A phenylalanine on a helix, beside a leucine and a tyrosine, marks this site on a response regulator receiver protein from Katanobacteria. Acidic side chains and polar loops border these nonpolar residues, and a 68-residue helical minibinder lies across them.

Target sequence: MTKKCILIIEDEPDILMLYKEFLAGAGFDVTTATNGEEGLTKIQEKKYDLILMDVMMPKVDGLGVLQTLKDAGKKIPTIVMLSNLSHDEAVKEALALGAKDYVIKSEVNPDQLLEKIKKYLD

Starting binder: MSRAERRRRIRLDYNIIQLALELLERKREAARRNPGASRRIRRILRILRRILRFFTRRFIREVRELRQ

The predicted pose of the binder on its target:
């Protein structure tokens, strides 16, 4: 009966609110961060069942978050990239740094995104 | 911007519009069920309408540009 906890890291405030309300309405406990630095702080403070993270963010970007977690040597949480950036090098680097998957926003509609999220939480 | 990049942005904008429309309906329903709807729900509705206005305008413009 405990809700699954998702952290969303996204720098565009309206888009962040959009995903937050969508996933909260689907029954998840959603926490938000507006950049990689805030995201890292929250990852250190609490265990999340899933982290959805954009790549392109100011200050610390998504690859920088992954690199920081890898360099810390601790178990990397379940992180799925959720980004419109689609070139092969970014995808390969995110996966090599320990991301569980890479979801290209333009390739999944909201229902498909929800189905993917449910699978990652299983 | 390449045609492929423009097509990807068009698809992204369409998905954002679809999600915002779905949430708008859910939040309107929630407001009806709670006539003293919180200021938070009203703020969310304002933001959703802002998202729809911006992304619909951009979607239409970009579709026209792709077809030129």
């Amino acid at each position: 009966m405990t809700k699954k906890c998702i952290l969303i890291i996204e720098d565009e405030p309206d888009i962040l609110m959009l995903y937050k309300e969508f996933l909260a309405g689907a029954g998840f406990d959603v926490t938000t961060a507006t950049n990689g630095e805030e995201g890292l702080t929250k990852i250190q403070e609490k265990k999340y069942d899933l982290i959805l993270m954009d790549v392109m963010m100011p200050k610390v970007d998504g690859l920088g978050v992954l690199q920081t977690l890898k360099d810390a040597g601790k178990k990397i949480p379940t992180i799925v990239m959720l980004s419109n950036l689609s070139h092969d090098e970014a995808v390969k680097e995110a996966l090599a740094l320990g991301a569980k998957d890479y979801v290209i926003k333009s390739e999944v509609n909201p229902d498909q995104l929800l189905e993917k999220i449910k699978k990652y939480l299983d | 911007m390449s045609r492929a990049e423009r097509r990807r942005r068009i698809r992204l904008d369409y998905n954002i519009i679809q999600l915002a429309l779905e949430l708008l309906e859910r939040k309107r329903e929630a407001a009806r069920r709670n006539p003293g709807a919180s200021r938070r729900i009203r703020r969310i509705l304002r933001i959703l309408r802002r998202i729809l206005r911006f992304f619909t305008r951009r979607f239409i413009r970009e579709v026209r540009e792709l077809r030129q």

All structures and effects on binding here are computed, judged from how each modelled interface looks, and none is measured. Each step makes substitutions in the parent, the best binder so far.

What does Q18E+R40M do, when binder Q18 has no lasting contact and R40, on helix 2, forms a salt bridge with target E21?

Result: The variant comes out far behind in the prediction, and the model cannot place it reliably. Removing a positive charge and adding a negative one may suit this acidic site poorly, but neither substitution is isolated.

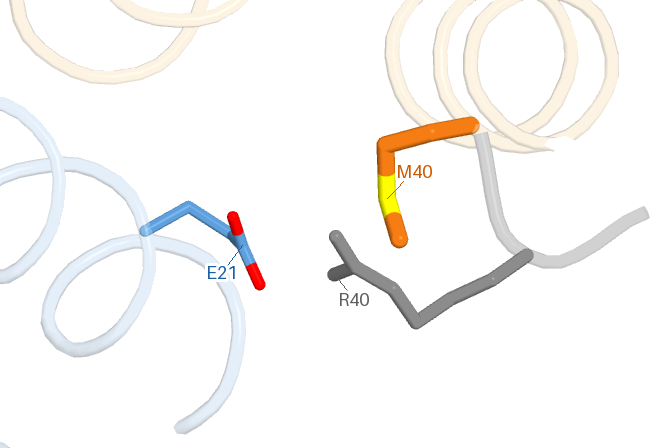
R40M near target E21, overlaid on the parent's pose, with the old side chain gray, the new one orange and target residues blue. The close-ups each come from a single predicted structure, whose polar contacts are dashed; the text goes by what most predictions agree on, which may be fewer bonds.

How does L12E+I44L+F55Y fare? Binder L12 rests against target N84, K105 and S106, I44 against E21, and F55 against I15.

Result: It underperforms in silico. Binder E12 hydrogen-bonds to target N84 but leaves K105 and S106. L44 still meets target E21, while Y55 only grazes I15. Looser nonpolar packing may outweigh the new bond.

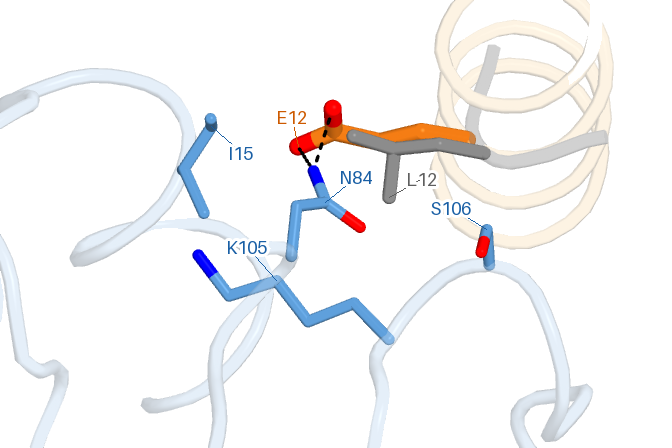
L12E with target I15, N84, K105 and S106.

What happens with R40H alone, at the arginine paired with target E21?

Result: The substitution is predicted to be neutral, and the parent stays. Histidine hardly reaches target E21, so this bridge seems dispensable, and its loss alone is unlikely to explain the first step.

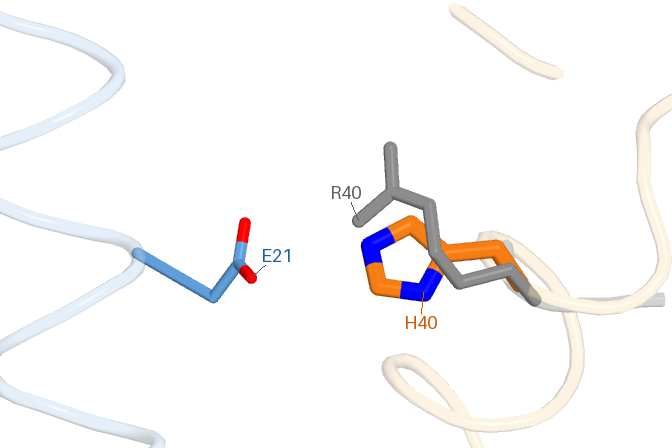
R40H beside target E21.

What about L48E, where the helix 2 leucine lies against target M17?

Result: This binder is less likely to bind, by the model. The glutamate sits near target E21 and probably repels it. Binder R40 loses its salt bridge, and N15 its hydrogen bond to the target's V108 backbone.

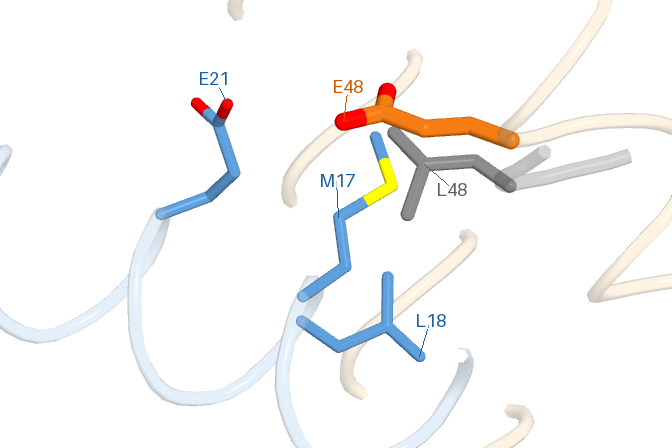
L48E with target M17, L18 and E21.

Binder N15 hydrogen-bonds to the target's V108 backbone and touches N109, while I44 leans on E21. What does N15S+I44R do?

Result: The pair is predicted to be deleterious. Serine only brushes target K105 and V108, probably being too short to hold the loop. Binder R44 bridges to target E21, but R40 stops doing so, making that gain more of an exchange.

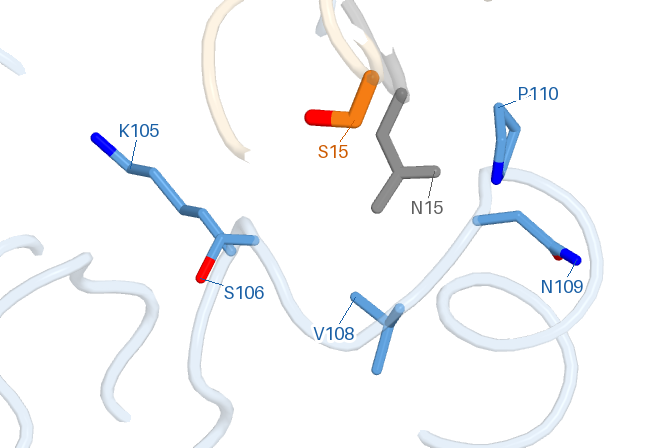
N15S with target K105, S106, V108, N109 and P110.

How does I44V alone affect the residue resting on target E21?

Result: It falls behind in the prediction. Valine still touches target E21, so the contacts offer no clear explanation.

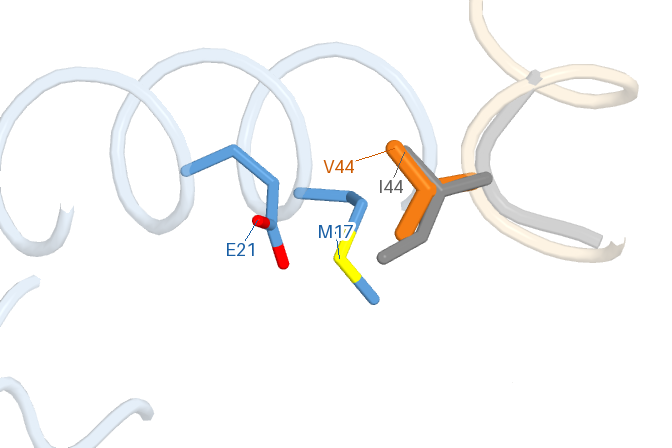
I44V with target M17 and E21.

And the same trim one turn along, I47V, where isoleucine meets target D14 and M17?

Result: The variant performs on a par with the parent in silico and is not adopted. Valine keeps both partners, suggesting that the extra methyl group matters little here.

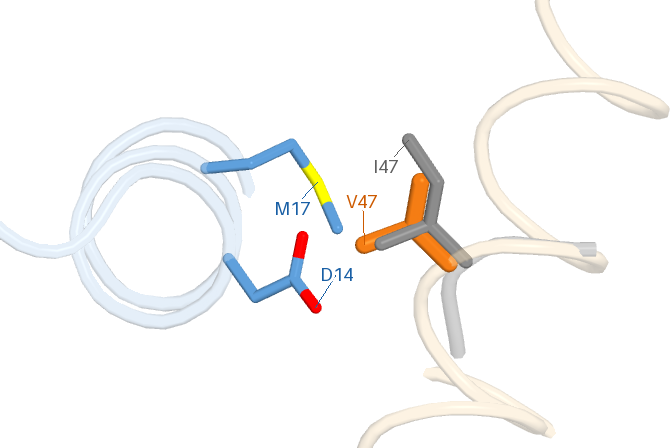
I47V with target D14 and M17.

What comes of R8Q+R57A? Binder R8, on helix 1, skims target S86 and S106, and R57 has no regular partner.

Result: The pair comes out ahead in the prediction and becomes the parent. Q8 hydrogen-bonds to target S86 and the N84 backbone, and binder N15 gains a bond to the target's K105 backbone. An amide plausibly fits this polar loop well, though A57, still away from the target, could also contribute.

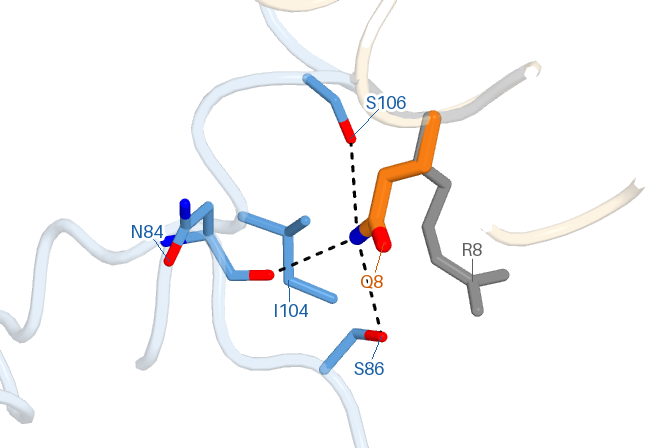
R8Q with target N84, S86, I104 and S106.

How does L23I+I44V compare, given that binder L23 covers target L18, E21 and F22, and I44 now touches M17 and E21?

Result: Predicted binding is essentially unchanged, so the parent stays. I23 keeps the leucine's partners, while V44 retains only target E21. Valine's earlier cost may depend on the background, or be offset by I23.

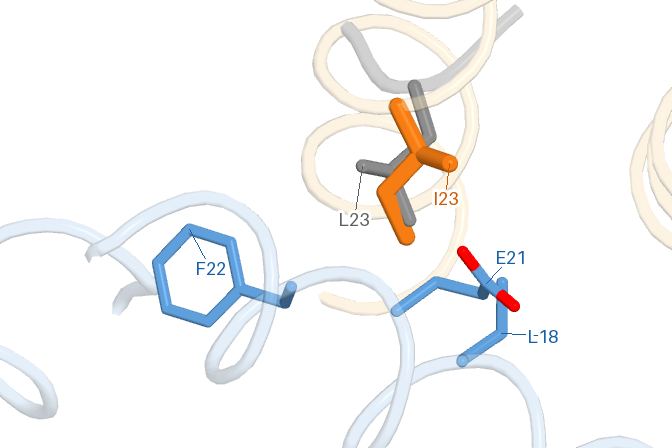
L23I with target L18, E21 and F22.

What does Q8L do to the position bonded to target S86 and the N84 backbone?

Result: The substitution is predicted to be deleterious. Leucine's side chain cannot form hydrogen bonds and makes only glancing contact with target S106. This supports a real role for the glutamine's amide.

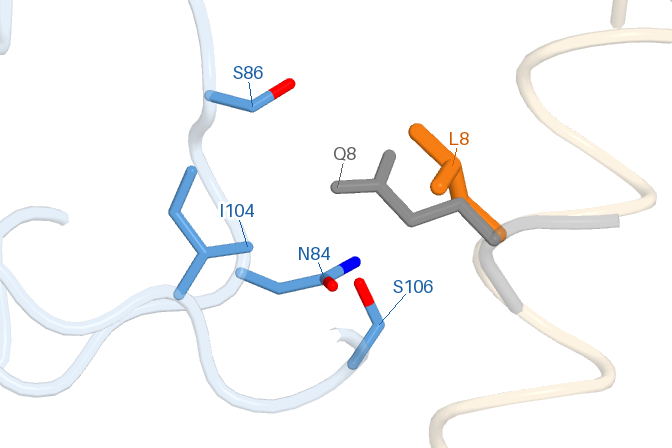
Q8L with target N84, S86, I104 and S106.

What about F54R, at a helix 2 phenylalanine with no consistent target contact?

Result: The variant outperforms the parent in silico and replaces it. Arginine forms salt bridges with target E12 and D14. Matching this acidic edge apparently outweighs the contacts lost by binder R11, I44 and I47.

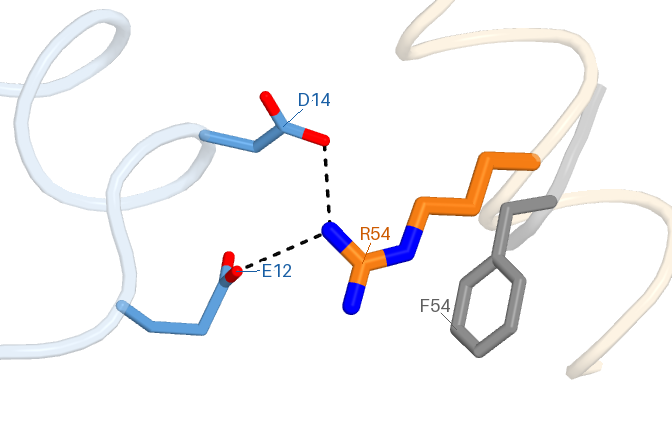
F54R with target E12 and D14.

Binder E22, on helix 1, sits close to the similarly charged target D111. What follows from E22W?

Result: The model makes this variant less likely to bind. Tryptophan removes the like-charge pairing and settles against target F22, so the contacts do not explain the setback. Its bulk may be awkward here.

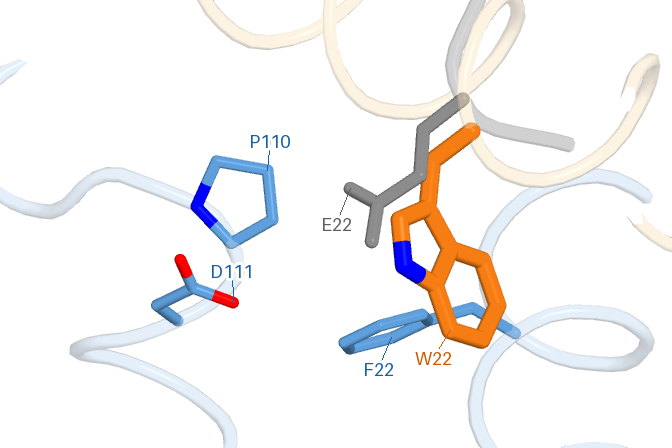
E22W with target F22, P110 and D111.

How does R11L+I44V+I47L fare? Binder R11 grazes target S106, I44 lightly touches M17 and E21, and I47 rests on M17.

Result: It underperforms by a wide margin in silico. The new side chains have much the same neighbours, but binder L19 loses target Y19 and binder L23 loses target L18. The central packing may have shifted, with no single substitution clearly responsible.

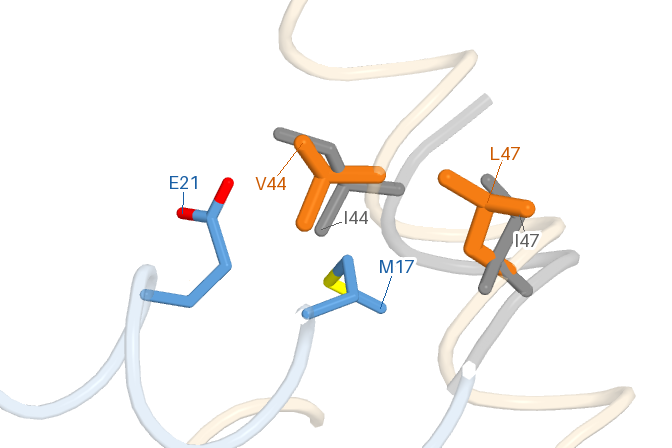
I47L and I44V with target M17 and E21.

What does L19V+E22R+I47M bring? Binder L19 nestles among target L18, Y19, F22 and P110, E22 is near D111, and I47 touches M17.

Result: The combination comes out behind in the prediction. R22 bridges to target D111 and M47 keeps target M17, but the shorter V19 no longer reaches target Y19. Underfilling this hydrophobic patch may cost more than the bridge returns.

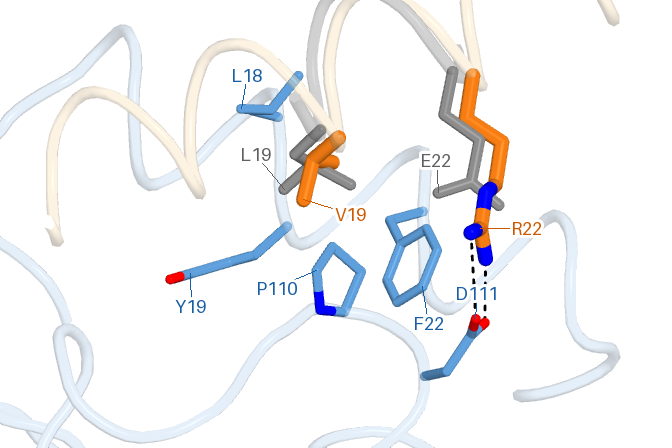
L19V and E22R with target L18, Y19, F22, P110 and D111.

What about I16M+E22Y, where binder I16 contacts target I15 and L18, and E22 still faces D111?

Result: This pair is predicted to be beneficial and is carried forward. M16 spans target I15, L18 and Y19, and Y22 lies against target F22, although binder R54 lets go of target E12. Flexible methionine probably fills the patch better. Since tryptophan reached the same phenylalanine without benefit, tyrosine's share is uncertain.

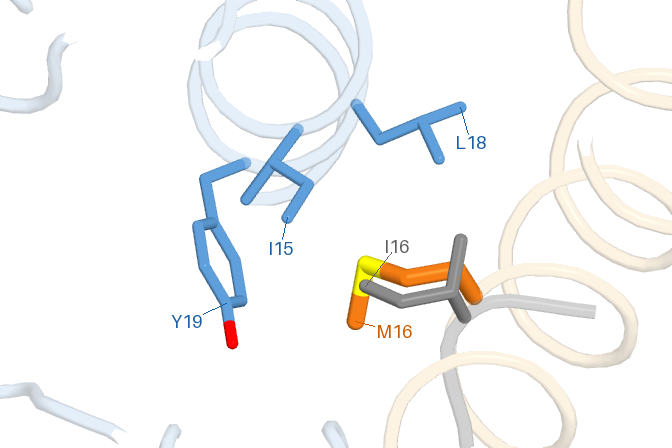
I16M with target I15, L18 and Y19.

Binder R11 now rests on target S106, and L12 on N84, K105 and S106. How does R11H+L12N compare?

Result: It trails the parent in the prediction. H11 keeps target S106, but N12 holds only target N84. As with glutamate earlier, a polar replacement covers less of these loops, suggesting a preference for leucine, though neither was tested alone.

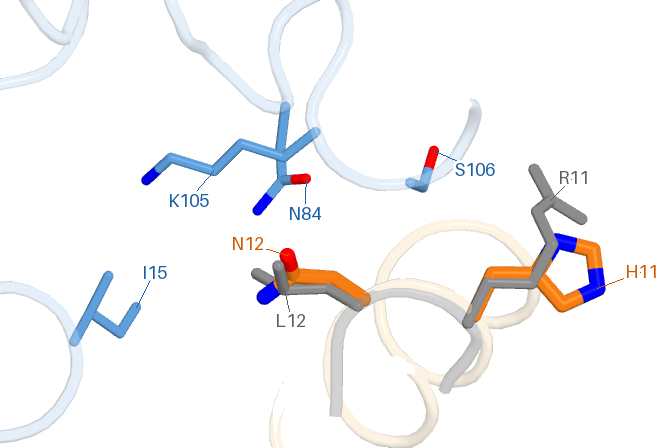
L12N and R11H with target I15, N84, K105 and S106.

What does D13F+N15Q+S38A do? Binder D13 and S38 have no stable target partners, while N15 bonds to the target's K105 and V108 backbone and touches N109.

Result: The variant is more likely to bind, by the model, and becomes the parent. Q15 gives up those hydrogen bonds and lies against target S106 and N109, while F13 and A38 stay off the interface. The contacts do not account for the gain. All the new residues favor helices more than the old, which might help.

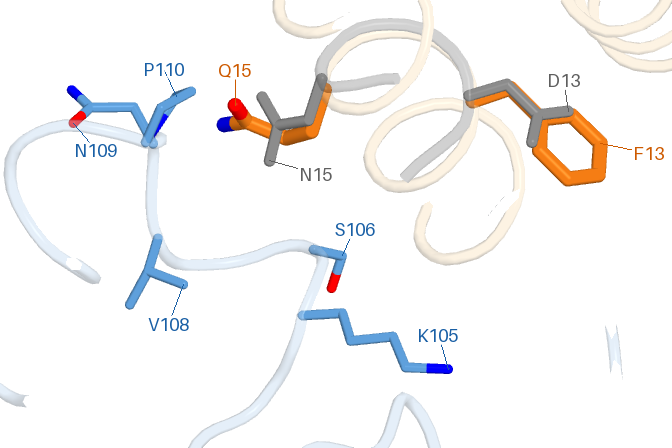
N15Q and D13F with target K105, S106, V108, N109 and P110.

The best design overall carries R8Q+D13F+N15Q+I16M+E22Y+S38A+F54R+R57A. It comes out far ahead of the start in the prediction, with a confidently modelled interface.

Final binder: MSRAERRQRIRLFYQMIQLALYLLERKREAARRNPGAARRIRRILRILRRILRRFTARFIREVRELRQ

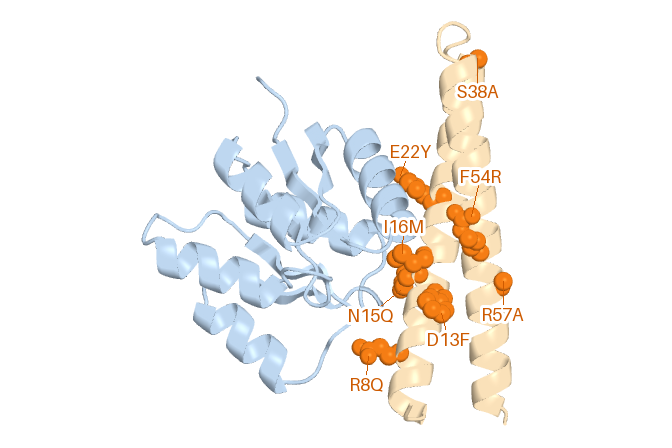
The final complex, with the target pale blue, the binder pale orange and side chains that differ from the start as orange spheres.

What does this target want from a binder? The predictions favor a well-filled hydrophobic centre, with binder M16, L19 and L23 covering target I15, L18, Y19 and F22. Binder Y22 joins at the rim, and I47, I51 and F55 add nonpolar cover from helix 2.

At the target's loops, they favor an amide at binder position 8 for hydrogen bonds to N84 and S86, and leucine at 12. Glutamine at 15 belongs to the best combination, though its own contribution is unknown. Along the acidic edge they favor positive charge: binder R54 pairs with target D14, R58 with E12, and K27 with E21. Only R54 was tested directly.

The predictions argue against an acid at binder position 48, leucine at 8 and tryptophan at 22. Less certainly, since these came with other substitutions, they disfavor polar residues at 12 and shorter ones at 15 or 19. An added salt bridge does not reliably help when nearby packing is given up.